# Shaping an antibody Fv against the co-chaperonin GroES

The target, GroES: MKLRPLHDRVVIRRSEEETKTAGGIVLPGSAAEKPNRGEVVAVGTGRVLDNGEVRALAVKVGDKVVFGPYSGSNTVKVDGEDLLVMSENEILAVVEA

The starting Fv: VH: QVQLVQSGAEVKKPGSSVKVSCKASGGSIRNFPISWVRQAPGQGLEWMGWINAFNGGKNYAQKFQGRVIITADESSNTAYMELNSLKSEDTAVYYCAKVGGDDSSGNPFDYGVGLDIWGQGTMVTVSS VL: DIVLTQTPLSLPVSLGDQASISCRSSQSYVDQFGYEQLHWYLQKPGQSPKLLIYKASNRYSGVPDRFSGSGSGTDFTLKISRVEAEDLGVYFCSQEGYRGIHTFGAGTKLELK

Predicted starting complex, target first:
């Protein structure tokens, strides 16, 4: 099953980042808090402007993005995986190499 | 300048509930999340949860999940914290606090700057 | 769960002393931009906590430059170069984590000898 986000919505897979204890032990991914980072896996068609044009979103599939800790994003389970759906406005930046 | 003013002290019996208000002035509660923190007498600080009226987001500390309800009323510019099934160990000063940010745009805060503005606190005493 | 351990729990000083308070986190955390989300608060008797230092080393507005923060990873330090009477009270470190979860240390009481 795949999500098709509408309009200005974006589907994000959260990153799994390593977390270390005070002793330097790397925690397993299942025990660690997930970061406010992820990869865009789907994008909506864009924002419909007042003049009827559709403006493309500023992010694309494959982008690594950061978002805030106080977002109102929704989690949706797809084939056993939790994905985030949020408005483009809640994405703060694309991480570039 | 944002200010947060809380409701007055309350004395409650075990098993009852309390609802503390936190009224903002000098800024809209749509522009910043409100976090709730309590402090038992002679003890440290304990985070309870936050609400973001801009996007409807919330998060509760695991300890309070199922007992705490945090809400916001934009028309009165007031956040609320309700704690149910009170016990004597819930006796504490309850604070609301503004989550700080450098960006005045109202979008998700870029990097948080901690809890920069605090209410005066509300003493809730639970005794039989 | 993250635990913040502050040392010492009580720090008796004379006015004019340098003071140093340690905060150790059980787990490292950096925000989405790579910044340490470790903050310091001062709570004076009978008052609400006040923010002093955010993101490990940044002084909040109006905080005197005798306060400085440092550290990274799991080990953080707050220093006061010359303690004044208005600096007495309880200092808390706090880590602001994912989804806005806050963790507080137990506090360090800065008090006169």
């Amino acid at each position: 099953m795949k999500l098709r986000p509408l309009h200005d919505r974006v589907v994000i897979r959260r990153s799994e980042e390593e977390t270390k204890t005070a002793g330097g032990i790397v925690l397993p991914g299942s025990a660690a808090e997930k970061p406010n980072r992820g990869e865009v896996v789907a994008v909506g068609t864009g924002r419909v402007l007042d003049n009827g044009e559709v403006r493309a979103l500023a992010v694309k599939v494959g982008d690594k993005v950061v978002f805030g800790p106080y977002s109102g994003s929704n989690t949706v389970k797809v084939d056993g995986e939790d994905l985030l759906v949020m408005s483009e406005n809640e994405i703060l930046a694309v991480v570039e190499a | 300048q944002v200010q947060l003013v809380q409701s007055g002290a309350e004395v409650k019996k075990p098993g009852s509930s309390v609802k503390v208000s936190c009224k903002a002035s000098g800024g809209s509660i749509r522009n910043f999340p409100i976090s709730w923190v309590r402090q038992a007498p002679g003890q440290g600080l304990e985070w309870m949860g936050w609400i973001n009226a801009f996007n409807g987001g919330k998060n509760y500390a695991q300890k309070f999940q199922g007992r705490v309800i945090i809400t916001a009323d934009e028309s009165s510019n007031t956040a609320y914290m309700e704690l149910n099934s009170l016990k004597s160990e819930d006796t504490a000063v309850y604070y609301c606090a503004k989550v700080g940010g450098d960006d005045s745009s109202g979008n998700p805060f870029d990097y948080g700057v901690g809890l920069d503005i605090w209410g005066q606190g509300t003493m809730v005493t639970v005794s039989s | 769960d993250i635990v913040l351990t502050q040392t010492p729990l009580s720090l008796p000083v004379s006015l004019g002393d340098q003071a140093s308070i340690s905060c150790r986190s059980s787990q490292s955390y950096v925000d989405q931009f790579g910044y340490e989300q470790l903050h310091w608060y001062l709570q004076k008797p009978g008052q609400s906590p006040k923010l002093l230092i955010y993101k490990a080393s940044n002084r909040y507005s109006g905080v005197p430059d005798r306060f400085s923060g440092s550290g990274s990873g799991t080990d953080f330090t707050l220093k006061i170069s010359r303690v004044e009477a208005e600096d007495l009270g309880v200092y808390f470190c706090s880590q602001e984590g994912y989804r806005g979860i806050h963790t507080f240390g137990a506090g360090t009481k800065l008090e006169l000898k």

Residues are numbered sequentially along each chain, not by an antibody scheme. Binder residues are marked VH or VL, and unmarked ones belong to the target. All structures and binding outcomes here are computed, and none has been measured.

At the start, both chains surround the target's loop residue Tyr70. CDR-L1 also reaches Val66, Leu92 and the stretch around Lys20, while CDR-L3 lies along Glu33 to Pro35. Each design is compared with the template, meaning the best design so far.

## CDR-H2 and the rim of the site

VH Trp50Tyr replaces a ring that packs on Tyr70. The predicted grip on the target neither tightens nor loosens, and the template stays. The tyrosine also packs on Tyr70, so either aromatic seems adequate.

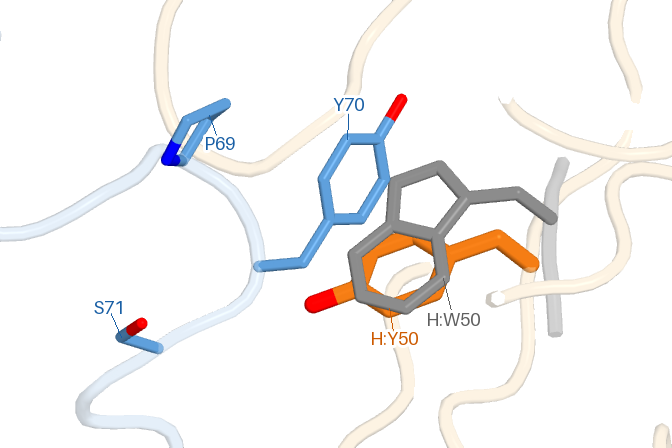
VH Trp50Tyr beside Pro69, Tyr70 and Ser71, with the old side chain gray, the new one orange and the target blue. Each close-up shows one of several predicted models, with close polar atoms joined by dashes; some don't hold up in repeat predictions, and the text doesn't count them.

VH Asn55Thr/VL Phe33Gln changes an asparagine that hydrogen-bonds to the Tyr70 backbone and touches Gly72, plus a ring resting on Val66 and Leu92. The pair is predicted to be detrimental and is dropped. The model cannot place this binder reliably. Losing the amide or putting a polar group against a hydrophobic patch could each be responsible.

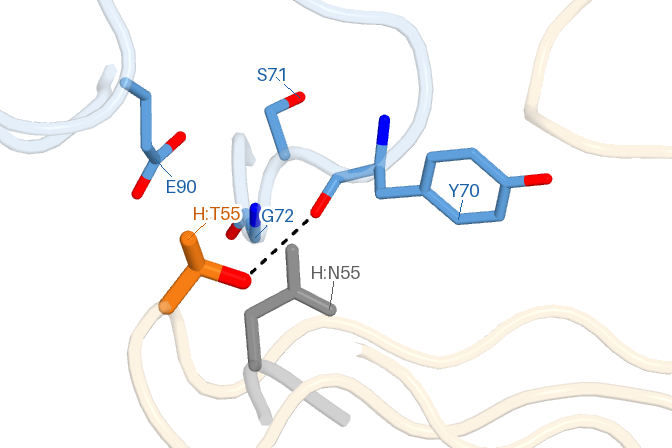
VH Asn55Thr with Tyr70, Ser71, Gly72 and Glu90.

VL Ser28Gln replaces a serine hydrogen-bonded to the Lys20 backbone. In the model it appears neutral, so the serine stays. The glutamine only grazes Thr19 and Lys20, while VH Phe54 gains contact with Ser87 and Glu90. Either the lost bonds matter little or that gain offsets them.

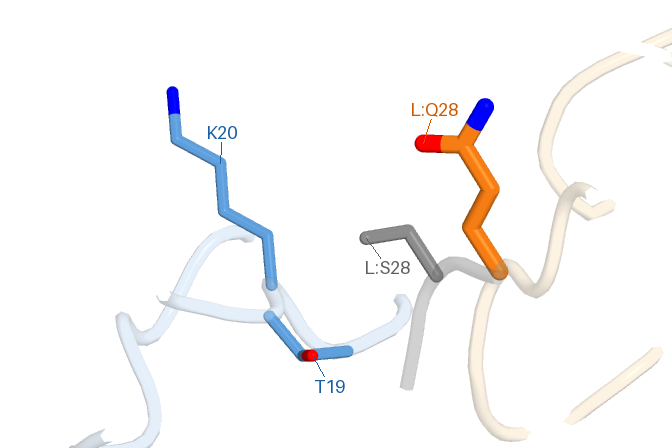
VL Ser28Gln near Thr19 and Lys20.

VH Asn107Tyr enlarges a CDR-H3 residue that hardly reaches Asn89. Computed binding is flat, and the template is unchanged. The ring merely brushes Leu92 and Ala93, probably too lightly to help, and VL Gln32 loses its bond to the Phe67 backbone.

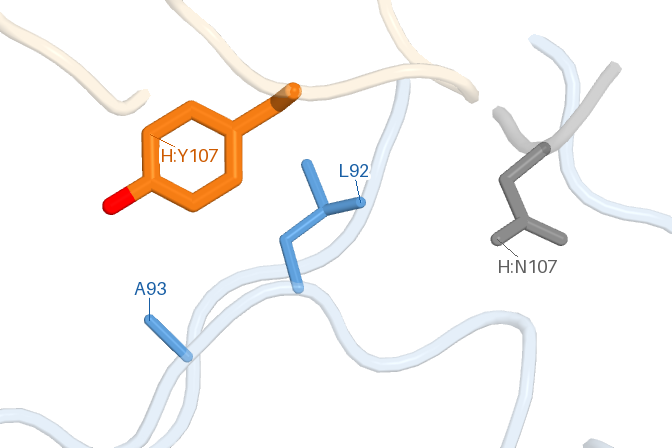
VH Asn107Tyr near Leu92 and Ala93, with the old binder laid onto the new pose.

## CDR-L3 and the neighbouring VH loops

VL Tyr98Gln replaces a ring lying across Glu33, Lys34 and Pro35. The binder is predicted to bind better, and this becomes the template. Gln98 hydrogen-bonds to the backbone of Glu33 and Lys34, and its own backbone bonds to Asn36. A flexible amide likely suits this loop because it can pair with exposed backbone groups that the ring only covered.

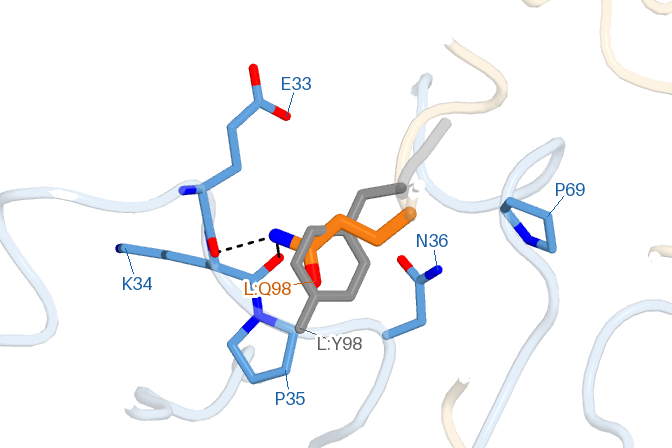
VL Tyr98Gln with Glu33, Lys34, Pro35, Asn36 and Pro69.

VH Tyr111Phe takes the hydroxyl off a ring that packs on Tyr70. The modelled grip tightens, and the replacement is carried forward. Phe111 makes the same contact, so the contacts don't explain the gain. Possibly the hydroxyl was partly buried without a partner, which costs hydration and returns nothing.

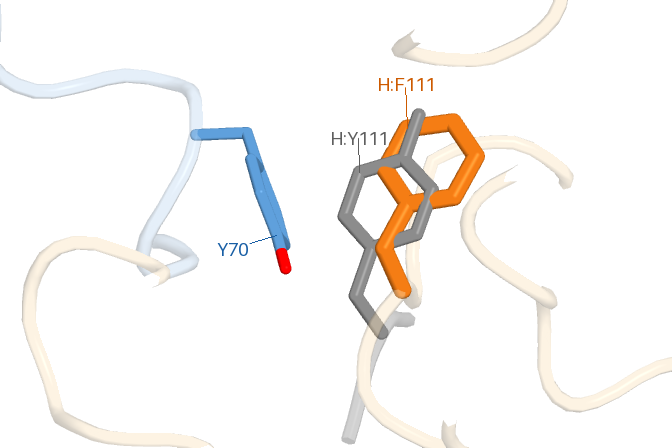
VH Tyr111Phe beside Tyr70.

VH Lys58Arg/VL Arg99Tyr changes a lysine that just reaches Ser73 and an arginine salt-bridged to Glu33. The predicted grip tightens, and both enter the template. Arg58 remains marginal, Tyr99 hydrogen-bonds to Glu17, and VL Tyr29 and VL Gln98 settle on Pro35, although Gln98 gives up its bond to Lys34. The new light-chain contacts may outweigh the salt bridge, but neither replacement is tested alone.

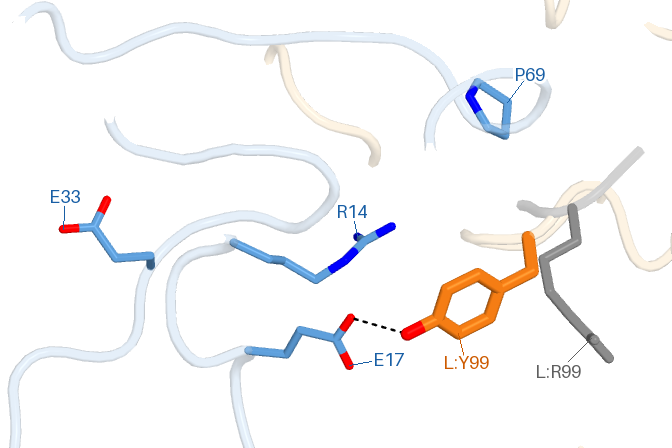
VL Arg99Tyr with Arg14, Glu17, Glu33 and Pro69.

## Val66 and the stretch from Ser87 to Leu92

VH Phe54Gln/VL Gln32Tyr alters a ring packed on Ser87 and Glu90, and a glutamine that contacts Asn36, Val66 and Phe67 and hydrogen-bonds to Arg37 and the Phe67 backbone. The combination is predicted to harm binding and is set aside. The pose shifts: Gln54 scarcely meets Asn89, and Tyr32 rests on Arg37 and Val66 without the hydrogen bonds. Either loss could explain the result.

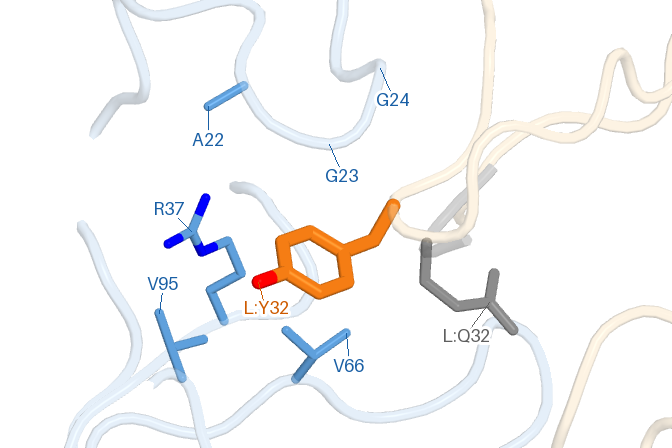
VL Gln32Tyr with Ala22, Gly23, Gly24, Arg37, Val66 and Val95, with the old binder laid onto the new pose.

VH Phe109Leu replaces a ring that packs on Asn89. In the model it appears to compromise binding severely, so the phenylalanine stays. Leucine finds no lasting contact, VH Phe54 leaves Ser87 and Glu90, and VH Asn55 loses a backbone bond to Asn74. The ring's reach and flat face probably help seat this whole side of VH.

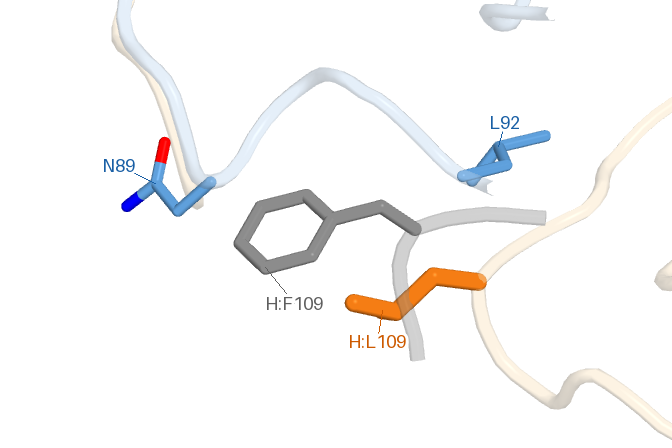
VH Phe109Leu with Asn89 and Leu92.

VH Gly101Asn/Asp110Asn changes a glycine with no stable target contact and an aspartate that packs on Leu92. The computed effect on binding is negative, and neither is kept. Asn101 also stays off the target, Asn110 only skims Leu92, and the Pro35 packing disappears. CDR-H3 may need the glycine's flexibility or the aspartate's charge to hold its shape.

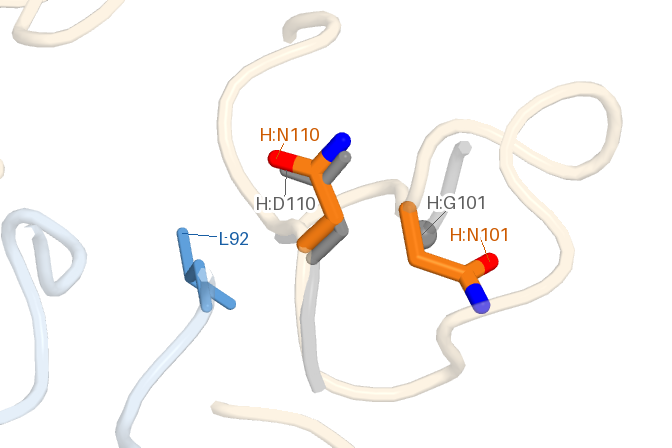
VH Gly101Asn/Asp110Asn near Leu92.

## The pocket around Tyr70

VL His102Phe replaces a histidine that hydrogen-bonds to Tyr70. The binder is expected to bind worse, and the template stands. Phenylalanine cannot make that bond and hardly contacts the tyrosine. This side of the pocket apparently needs a polar partner.

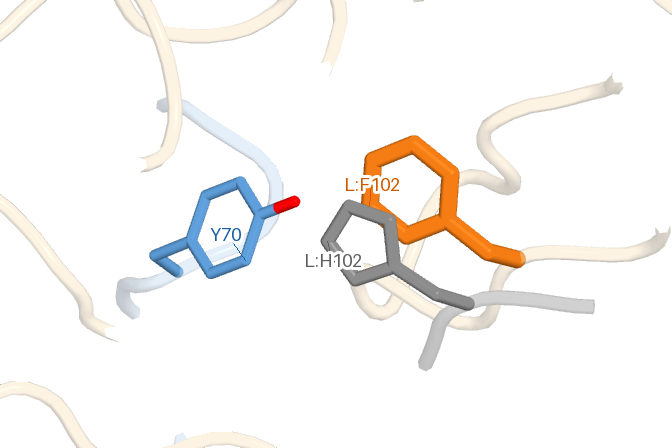
VL His102Phe beside Tyr70.

VH Val99Ala shortens a side chain that packs on Tyr70. The predicted grip loosens greatly, so valine is retained. Alanine still touches Tyr70, but VH Phe54 and VH Asn55 lose the same contacts as with VH Phe109Leu. Removing two methyl groups probably leaves slack that lets the binder sit differently.

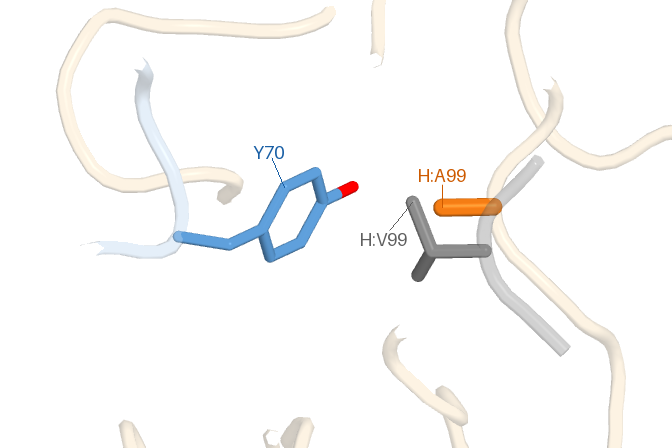
VH Val99Ala beside Tyr70.

## The flanks at Pro35 and Glu90

VL Val30Tyr enlarges a residue in faint contact with Pro35. The modelled grip loosens, and the design is dropped. The tyrosine has no settled contact, VL Tyr29 and VL Gln98 leave Pro35, and VL Gln32 loses its bond to Phe67. The extra bulk may disturb CDR-L1.

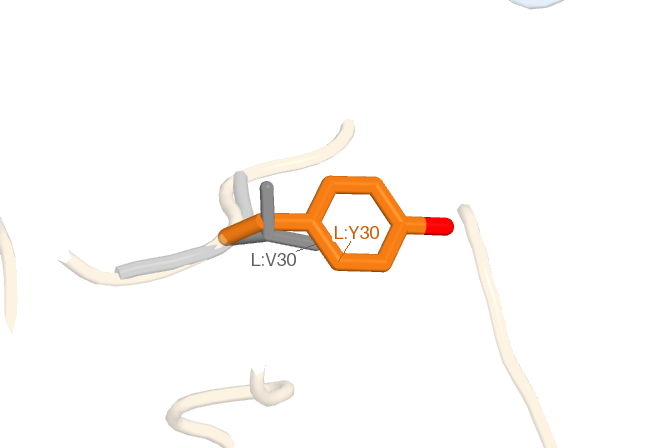
VL Val30Tyr, with no target residue close enough to be drawn.

VL Tyr29His replaces a ring that packs on Pro35. It is predicted to be detrimental and is not adopted. Histidine only brushes Glu33, and again VL Gln98 leaves Pro35 and VL Gln32 loses its Phe67 bond. Proline stacks well against aromatic faces, and the smaller, more polar ring likely offers too little of one.

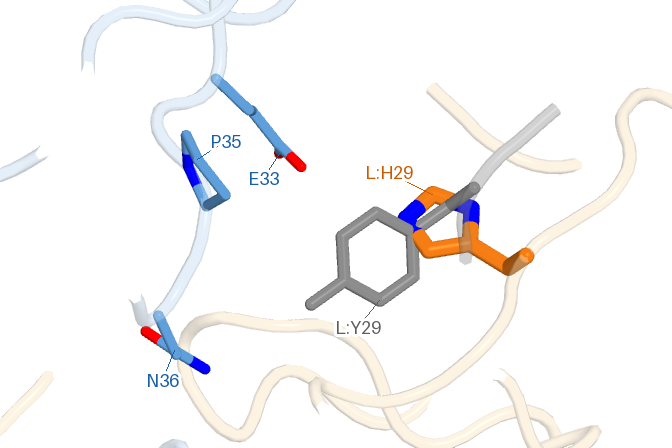
VL Tyr29His with Glu33, Pro35 and Asn36.

VH Phe54Ser removes the ring lying on Ser87 and Glu90. In the model it appears to weaken binding sharply, and the template stays. Serine holds no contact, and the bond from VH Asn55 to Asn74 and the Pro35 packing both vanish. The earlier design with glutamine here also fares poorly, which fits a need for a broad nonpolar surface, though only serine is tested alone.

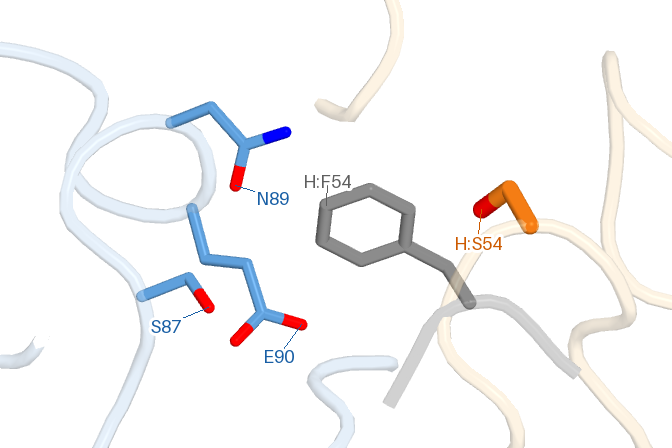
VH Phe54Ser with Ser87, Asn89 and Glu90.

## What GroES wants from a binder

The best design carries VH Lys58Arg/Tyr111Phe and VL Tyr98Gln/Arg99Tyr. It is predicted to bind far better than the start, with moderate confidence in the modelled interface.

Its sequence: VH: QVQLVQSGAEVKKPGSSVKVSCKASGGSIRNFPISWVRQAPGQGLEWMGWINAFNGGRNYAQKFQGRVIITADESSNTAYMELNSLKSEDTAVYYCAKVGGDDSSGNPFDFGVGLDIWGQGTMVTVSS VL: DIVLTQTPLSLPVSLGDQASISCRSSQSYVDQFGYEQLHWYLQKPGQSPKLLIYKASNRYSGVPDRFSGSGSGTDFTLKISRVEAEDLGVYFCSQEGQYGIHTFGAGTKLELK

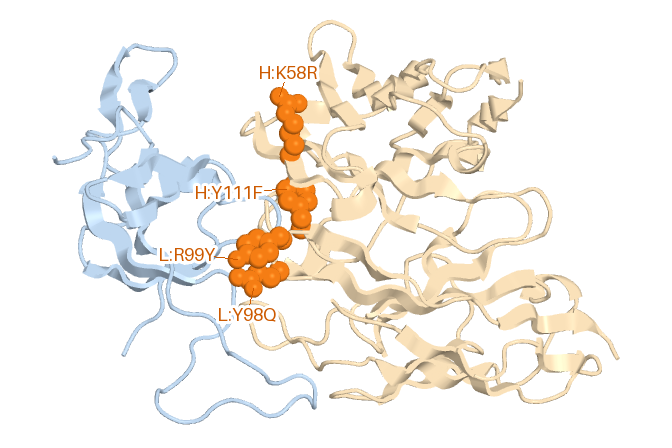
The final complex, with GroES pale blue, the Fv pale orange and the side chains that differ from the start as orange spheres.

The predictions favor a snug, two-sided pocket for Tyr70. The nonpolar side takes valine at VH 99, phenylalanine at VH 111 and tryptophan or tyrosine at VH 50. On the polar side, VL His102 hydrogen-bonds to Tyr70, as does the untested VL Glu96.

Around the pocket they favor aromatic rings: VH Phe54 on Ser87 and Glu90, VH Phe109 on Asn89 and VL Tyr29 on Pro35. The loop from Glu33 to Asn36 suits glutamine at VL 98. VL Tyr99 facing Glu17 is supported only as part of a pair, as is keeping VH Asn55, Gly101 and Asp110 and VL Gln32 and Phe33.

The predictions argue against shrinking VH Val99 or the flanking rings, removing the hydrogen bond at VL 102, and adding bulk at VL 30. Larger side chains at VL 28 and VH 107 bring no predicted gain.